Client: The target is a nuclear transport factor 2 family protein from the Terrabacteria group, possibly a single domain of it: MIKREFAEKWIYKLKKYWLEKNIDGVCSLFTNTKFYQETPFIKPFLTIEEIKEEWYHVKNEEIHNIEINVLAIDGNTVIANWYLEQNNDVYDGIYQIMFNDKNECIYFKSWEMLKQEVENNG

The starting minibinder is: MKNELSPEEEKAIREEFQEAFRAYEESGSGNSREALQDAIEEIRKEAKKNGISKRAFKRTLLRFLANRQ

Modelled complex:
Amino acid sequence: MIKREFAEKWIYKLKKYWLEKNIDGVCSLFTNTKFYQETPFIKPFLTIEEIKEEWYHVKNEEIHNIEINVLAIDGNTVIANWYLEQNNDVYDGIYQIMFNDKNECIYFKSWEMLKQEVENNG
Amino acid sequence: MKNELSPEEEKAIREEFQEAFRAYEESGSGNSREALQDAIEEIRKEAKKNGISKRAFKRTLLRFLANRQ
Repeated sequence: MIKREFAEKWIYKLKKYWLEKNIDGVCSLFTNTKFYQETPFIKPFLTIEEIKEEWYHVKNEEIHNIEINVLAIDGNTVIANWYLEQNNDVYDGIYQIMFNDKNECIYFKSWEMLKQEVENNG
Repeated sequence: MKNELSPEEEKAIREEFQEAFRAYEESGSGNSREALQDAIEEIRKEAKKNGISKRAFKRTLLRFLANRQ
């Protein structure tokens, strides 16, 4: 059973490493991850090398704001909301994060929505 | 690699997504989720051959999904 304090610390580490663009830090959270899907319908990553390659792209982004909050915990599953302002884009989404009995992330699945706006060109 | 697509490039990729989802619905097979993931991956590989970055590809997919009603 995952404790709320653990889930919040794990989420905080993800946010911290993301803001710092600390790729090794992010990868340390996913050392034992067997399934990593960045968004629906994209083929999941099954290796840490694939996960690292994806996260390497963060070095080229301007991150203006990121918020990640635990919404629910059910057994070994944590559900979180995430919100990202990056470059000129706004994302809002959900993570499903599953842990083994050693509190290692084994499954990470993300849903993301890119904000669609009608802009005032004034 | 391009992070910004022309309207024509974005339209071409959107049309490929439309075909992939149409084929997925037509298949009716129990393995359709993995087949759709493979179809999307093939579109990504072709986009990469044409110089389109993973970032631009994903943004186009997210726009497609948001407007797919």

Consultant: All structures here are computed, and the effect of each mutation is inferred from how the modelled interface rates, with nothing measured.

Client: The first candidate has K58->E, in the binder's third helix. What happens?

Consultant: The modelled interface deteriorates sharply. Binder K58 forms salt bridges with the target's E38 and E112 and packs against its T39, I42 and E112. With glutamate there, the binder has no reliable placement. The likely reason is that a negative charge now faces acidic residues that the lysine complemented.

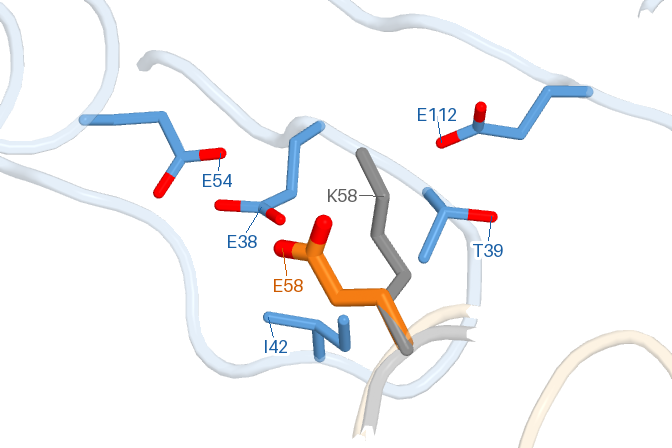
K58->E, overlaid on the earlier pose near target E38, T39, I42 and E112, with the old side chain gray, the new one orange and target residues blue. Throughout, dashed lines are the polar contacts of just the one model drawn; the text goes by what most predictions agree on, which may be fewer bonds.

Client: What about K54->F, a turn earlier in that helix?

Consultant: Computed binding goes up, and this becomes the best design so far. The lysine paired with the target's E38 and E54. Phenylalanine gives up those salt bridges but packs against both residues and reaches target I42 and F45, while binder R55 gains contact with target H57. Covering this partly hydrophobic patch seems to be worth more than pairing with its charges.

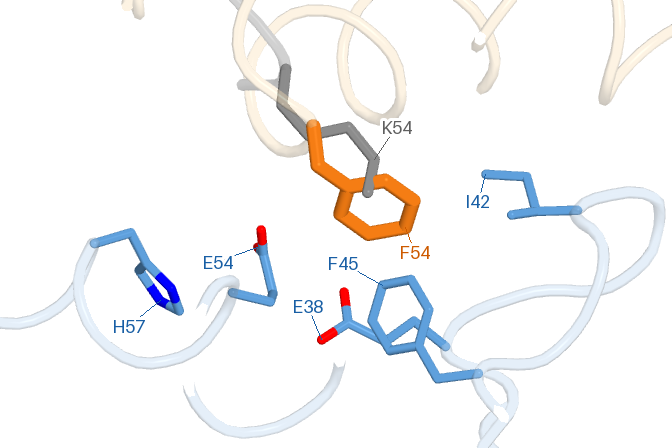
K54->F, with target E38, I42, F45, E54 and H57.

Client: Keeping F54, how do R55->L, K58->Y and A66->Q fare together?

Consultant: This candidate is predicted to bind far worse, and no convincing complex emerges. In the best design so far, R55 hydrogen-bonds to target H57 and pairs with target E61, K58 pairs with target E38 and E112, and A66 rests on target Q116. Removing positive charges from an acidic surface is a plausible cause, though the three mutations cannot be judged separately.

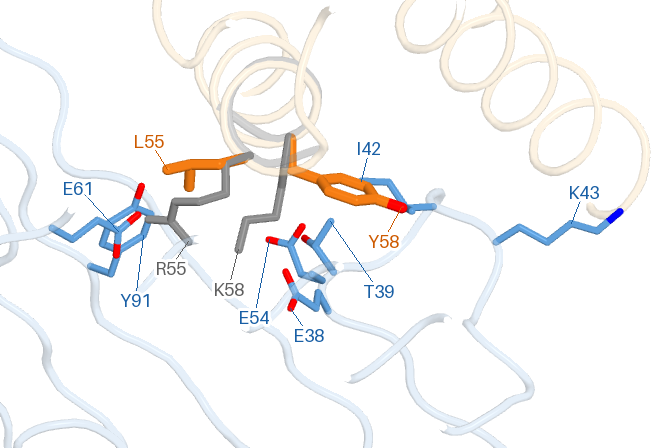
K58->Y and R55->L, overlaid on the earlier pose near target E38, T39, I42, E54 and E61.

Client: And R55->K with R63->Y and L65->F, all in the third helix?

Consultant: Again computed binding drops steeply, leaving the binder's position uncertain. Lysine keeps the charge of R55 but has less reach and fewer ways to donate hydrogen bonds. Tyrosine cannot replace the salt bridge from R63 to target D89, and phenylalanine adds bulk where L65 meets target F41. Any or all of these could contribute.

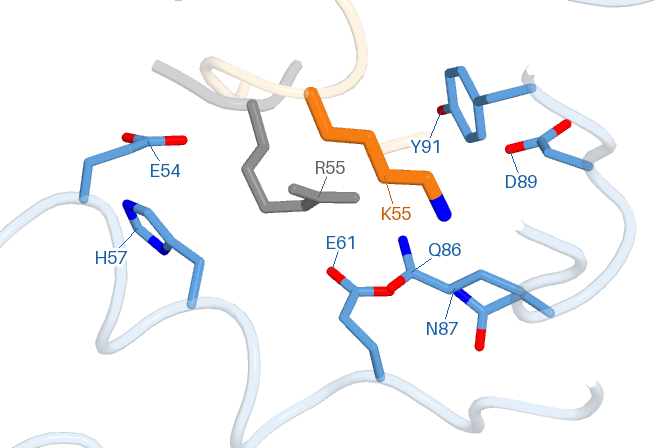
R55->K, with target E54, H57, E61 and D89.

Client: What does R55->H do alone?

Consultant: It is predicted to be harmful. Histidine still packs against target H57 and makes a backbone hydrogen bond with target E54, but arginine's hydrogen bond to H57 and salt bridge to target E61 are gone. A shorter, mostly uncharged side chain appears to serve this spot less well.

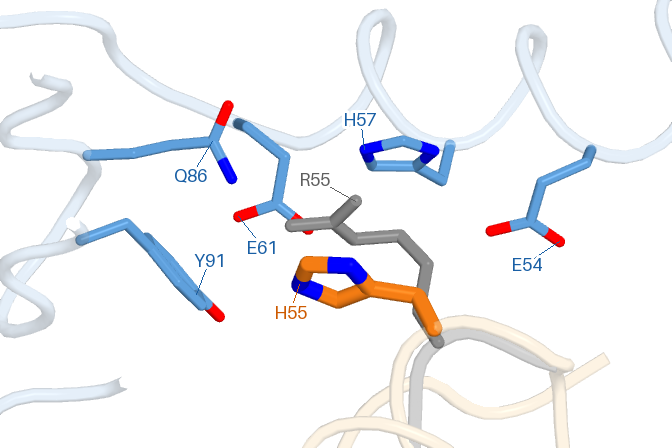
R55->H, with target E54, H57 and E61.

Client: How about F21->Y, in the binder's first helix?

Consultant: The candidate is predicted to bind worse. Binder F21 lies against target F41, whereas the tyrosine has no lasting contact with the target. Its added hydroxyl may be awkward in that nonpolar setting and shift the ring away.

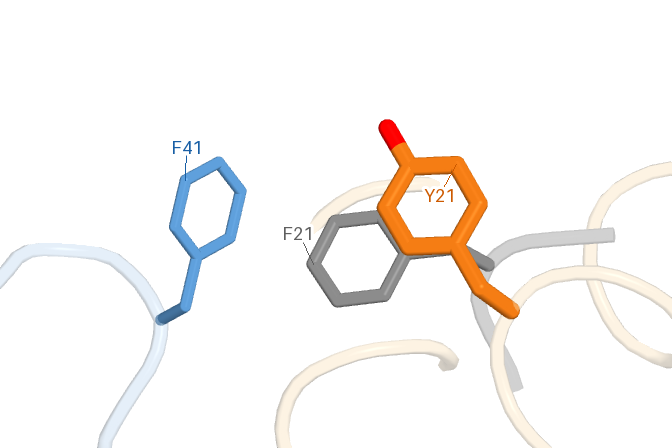
F21->Y, with target F41.

Client: What comes of R55->S?

Consultant: Computed binding goes down. Serine only grazes target E61 and keeps none of arginine's contacts with target H57, and binder K58 also loses its packing on target T39. As with histidine, the result suggests that length and positive charge are useful here.

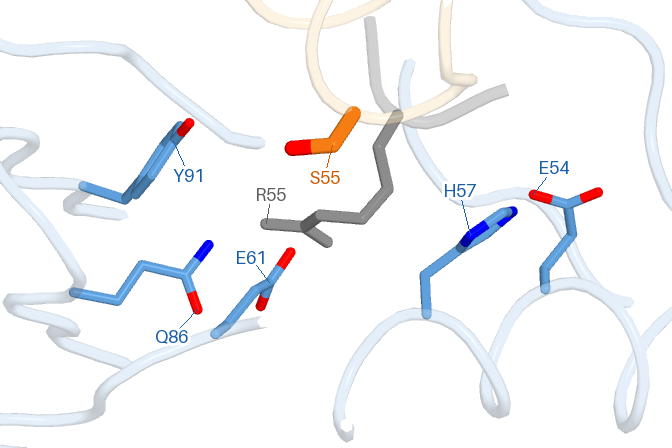
R55->S, with target E54, H57 and E61.

Client: And E41->Q, in the binder's second helix?

Consultant: The modelled interface deteriorates. Binder E41 packs against target K43, which the glutamine hardly reaches, and a new contact between binder Q37 and K43 does not make up for it. The two side chains are similar in size, so a preference for negative charge beside the lysine is a reasonable inference.

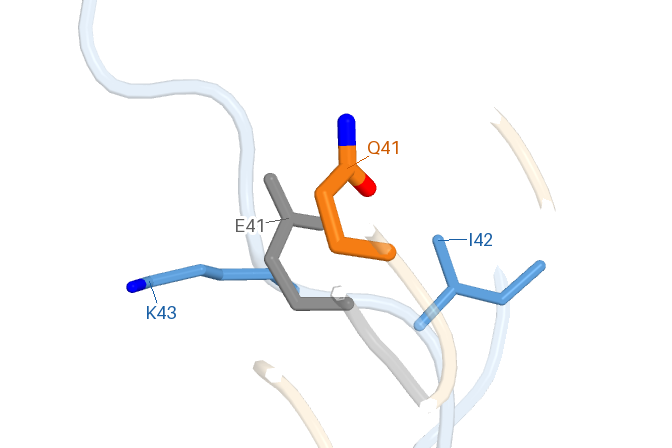
E41->Q, with target I42 and K43.

Client: What is the outcome of N3->Y, E41->D and L61->F together?

Consultant: The modelled interface improves, and all three are carried forward with F54. Binder N3, in the loop at the start of the chain, had no stable contact, but tyrosine there lies against target H57 and N60. D41 keeps the packing on target K43 and adds a salt bridge to it. L61 touched only target I42, while the larger F61 spans T39, F41 and I42 in that target loop.

Binder Q37 gains contact with K43, and binder F21, Q37 and L65 all lose theirs with F41. Broader aromatic packing and better charge pairing could both help, but no single mutation can take the credit.

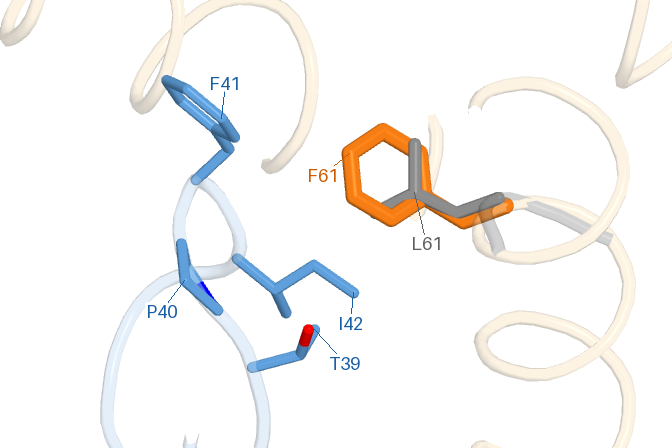
L61->F, with target T39, P40, F41 and I42.

Client: On that design, what does Q37->M do in the second helix?

Consultant: It is predicted to be helpful, giving a new best design so far. The glutamine packed against target K43, and methionine reaches both K43 and target F41. A flexible, nonpolar side chain probably suits the aromatic ring and the lysine's hydrocarbon stem. The gain comes even though binder D41 loses its salt bridge to K43 and binder L62 its contact with target Y91.

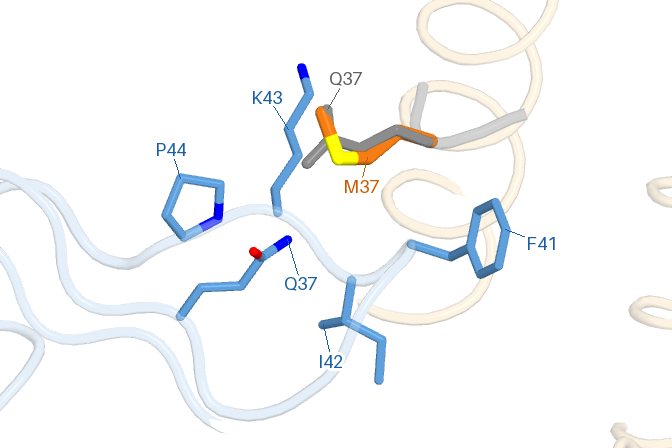
Q37->M, with target F41, I42, K43 and P44.

Client: With M37 in place, what about F21->W, R55->H and R59->K?

Consultant: Computed binding is about the same, so the best design so far stands. Neither residue at binder position 21 holds a contact with the target. K59 preserves arginine's salt bridge to target D89 and packing on target L114, and binder R63 now touches L114 too.

R55 by now pairs with target E38, E54 and E61. Histidine gives up those salt bridges but packs on target H57, hydrogen-bonds to E61 and makes a backbone hydrogen bond with E54. That bond to E61 may help explain why a mutation that was unfavorable alone is tolerated here, but the background and accompanying mutations differ too.

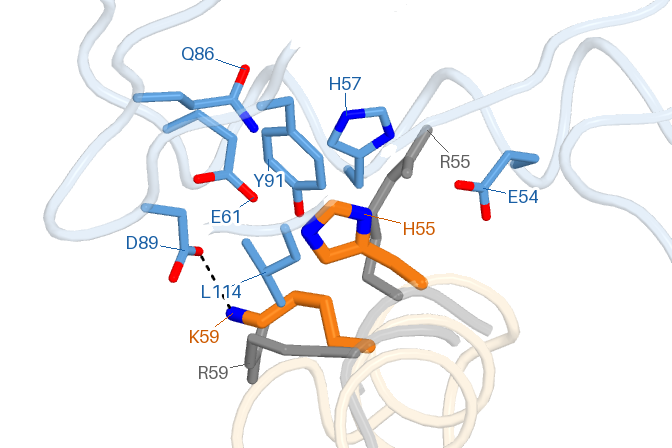
R55->H and R59->K, with target E54, H57, E61, D89 and L114.

Client: How does a candidate with F54->V, R55->Y and F61->R do?

Consultant: It is predicted to bind much worse, with no dependable binding arrangement. Valine is much smaller than the ring covering target I42 and F45. Tyrosine removes the charge that R55 offers the target's glutamates, and arginine puts a charge where F61 meets target T39, F41 and I42. Each looks like a mismatch, but their shares are unknown.

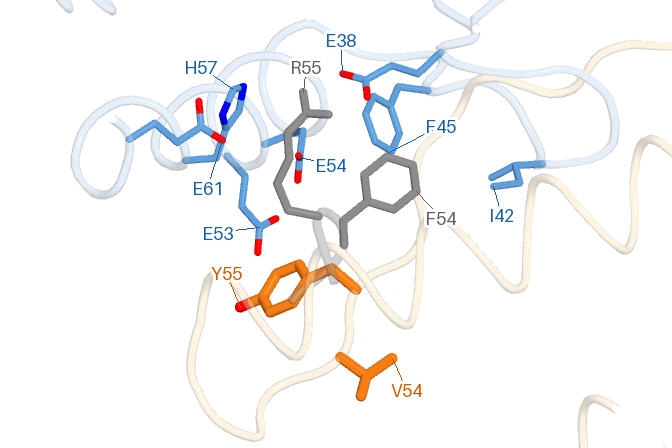
F54->V and R55->Y, overlaid on the earlier pose near target E38, I42, F45, E54, H57 and E61.

Client: What about D41->L on the binder?

Consultant: The modelled interface deteriorates badly. Aspartate packs against target K43, while leucine only brushes it. Elsewhere, binder R55 loses its salt bridge to target E38, and binder L62 regains target Y91. Together with the glutamine result, this points to an acidic residue at position 41. Since D41 has no salt bridge in the best design so far, though, the contacts do not fully explain so large a drop.

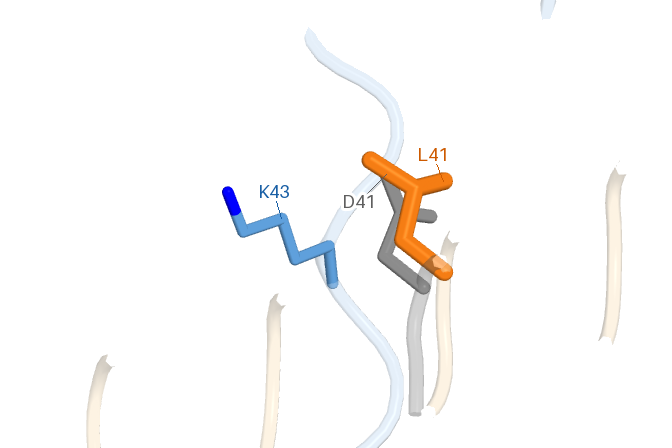
D41->L, with target K43.

Client: And F54->K, which restores the starting residue?

Consultant: Computed binding falls a long way. The lysine pairs with target E54 but loses the ring's packing against target E38, I42, F45 and E54. Neighboring contacts go as well: binder Y3 with target H57, binder R55 with target E38, and binder F57 with target I42. Only the contact of binder L62 with target Y91 is gained. The ring may therefore help seat the residues around it.

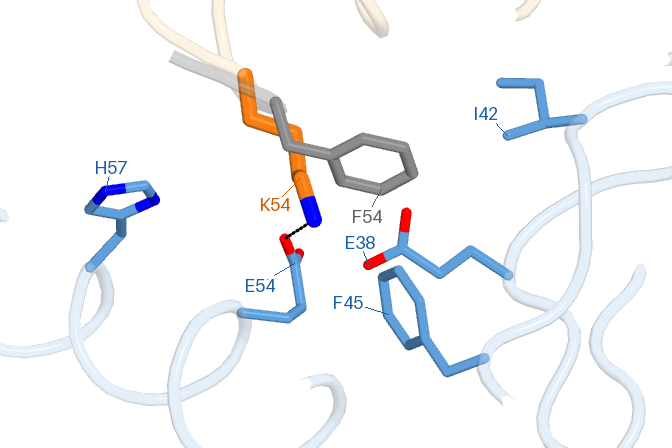
F54->K, with target E38, I42, F45, E54 and H57.

Client: What is the effect of E19->V, in the first helix?

Consultant: It is predicted to be harmless, but offers no gain and is not kept. Neither side chain engages the target consistently, which probably explains the tolerance. Binder L62 picks up target Y91, a contact that comes and goes without tracking the outcome.

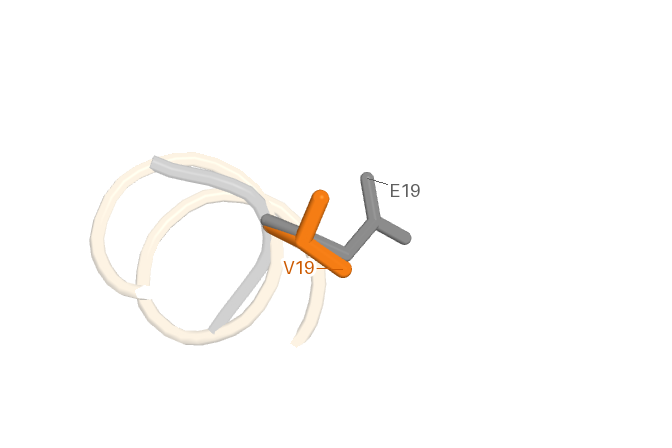
E19->V, with no target residue close enough to be drawn.

Client: And K11->A, in the same helix?

Consultant: The modelled interface is essentially unchanged, and K11 stays. Neither lysine nor alanine makes a lasting contact with the target. Binder R55 loses its salt bridge to target E38, which suggests that this particular pairing is dispensable.

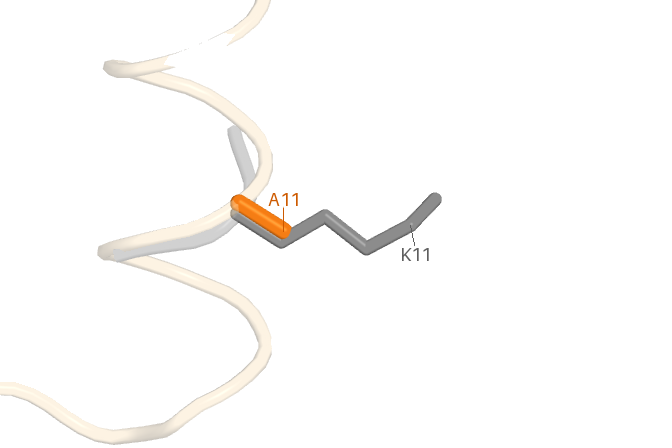
K11->A, with no target residue near enough to show.

Client: How about A35->D, in the second helix?

Consultant: Computed binding holds level, so the mutation is not adopted. Binder position 35 has no persistent contact with the target either way, so the added charge presumably matters little. Binder R63 gains a salt bridge to target D89 without evident benefit.

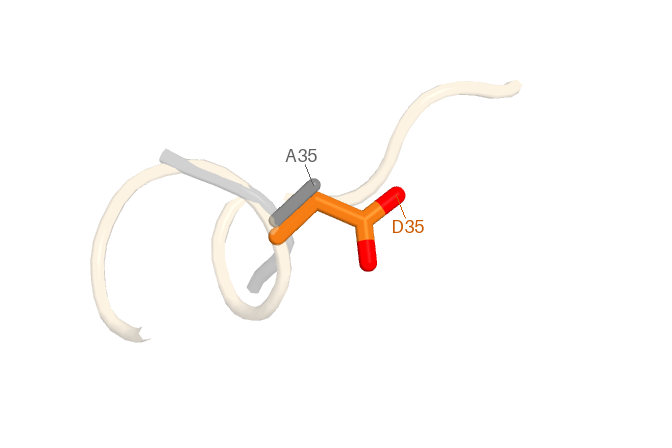
A35->D, with no target residue in range to be drawn.

Client: What happens with L36->I, F54->Y and F61->A?

Consultant: The combination is predicted to be very harmful. Binder L36 packs against target F41, which isoleucine scarcely touches. Y54 keeps target I42, F45 and E54 but loses E38. A61 gives up target T39 and F41 and only skims I42. Binder F57 also comes off I42, and binder R59 off target L114. Thinner packing around the target's F41 and I42 is the likely cause, so the result says little about tyrosine at 54 by itself.

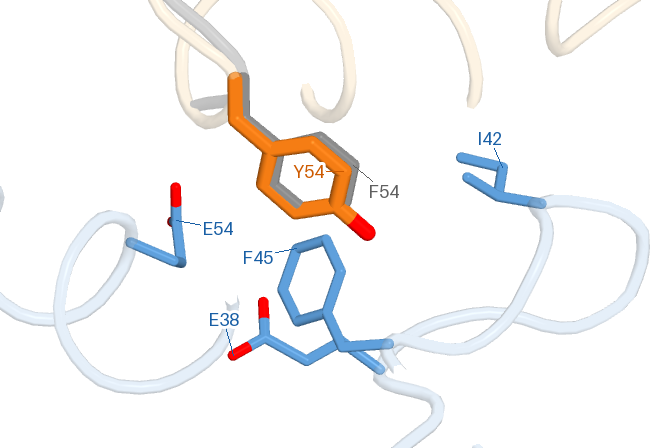
F54->Y, with target E38, I42, F45 and E54.

Client: And A66->G, late in the third helix?

Consultant: The candidate is predicted to bind about as well, and A66 stays. Alanine rests against target Q116, which glycine hardly contacts. Binder K48 loses a salt bridge to target E53, binder R59 loses target L114, and binder L62 gains target Y91. The small contact with Q116 appears to contribute little.

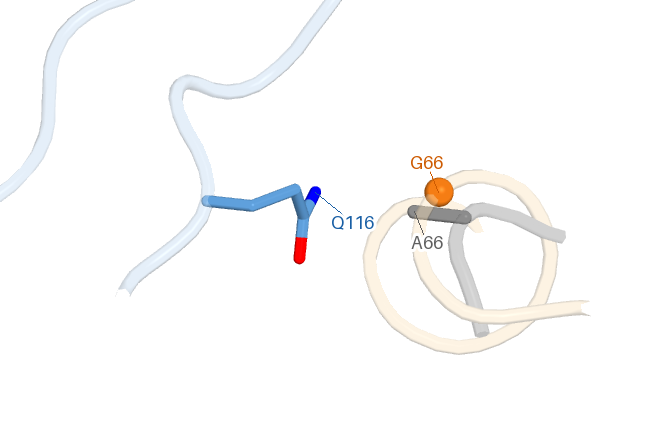
A66->G, with target Q116.

Client: Which design is best overall?

Consultant: The one reached with Q37->M, which carries N3->Y, Q37->M, E41->D, K54->F and L61->F. It is predicted to bind far better than the starting design, and its interface is modelled with confidence.

Its sequence is: MKYELSPEEEKAIREEFQEAFRAYEESGSGNSREALMDAIDEIRKEAKKNGISFRAFKRTFLRFLANRQ

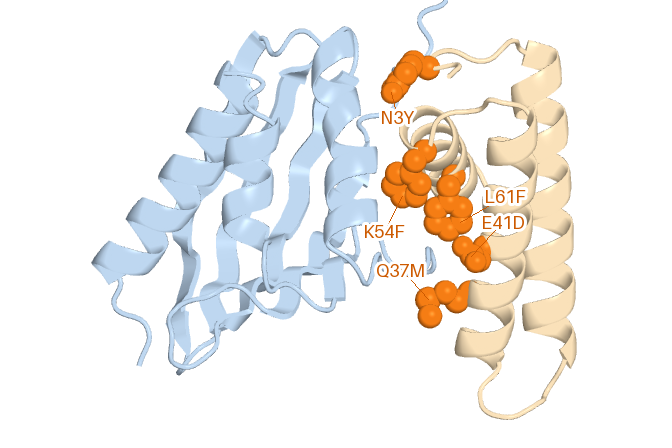
The whole final complex, with the target pale blue, the binder pale orange and side chains that differ from the start as orange spheres.

Client: So what does this target want from a binder?

Consultant: The predictions favor nonpolar cover for the target's loop from T39 to F45, with matching charges around it. Phenylalanine at binder position 54, against target I42 and F45, has the clearest support, followed by methionine at 37, against target F41 and K43. Binder L36, I40, F57 and F61 complete that packing, and Y3 lies on target H57 and N60, though F61 and Y3 were favored only as part of a group.

They also favor positive side chains on the third helix: K58 toward target E38 and E112, R55 toward target E38, E54 and E61, and arginine or lysine at 59 toward target D89. Beside target K43, the second helix does best with an acidic residue at 41, while binder D38 supplies a salt bridge.

The predictions argue against a negative charge at binder position 58, lysine at 54, glutamine or leucine at 41, and shortening R55 on its own. Small or charged residues at 61 also look risky, though they appear only in combinations. Positions 11, 19, 35 and 66 tolerate the mutations tried, with no predicted gain in binding.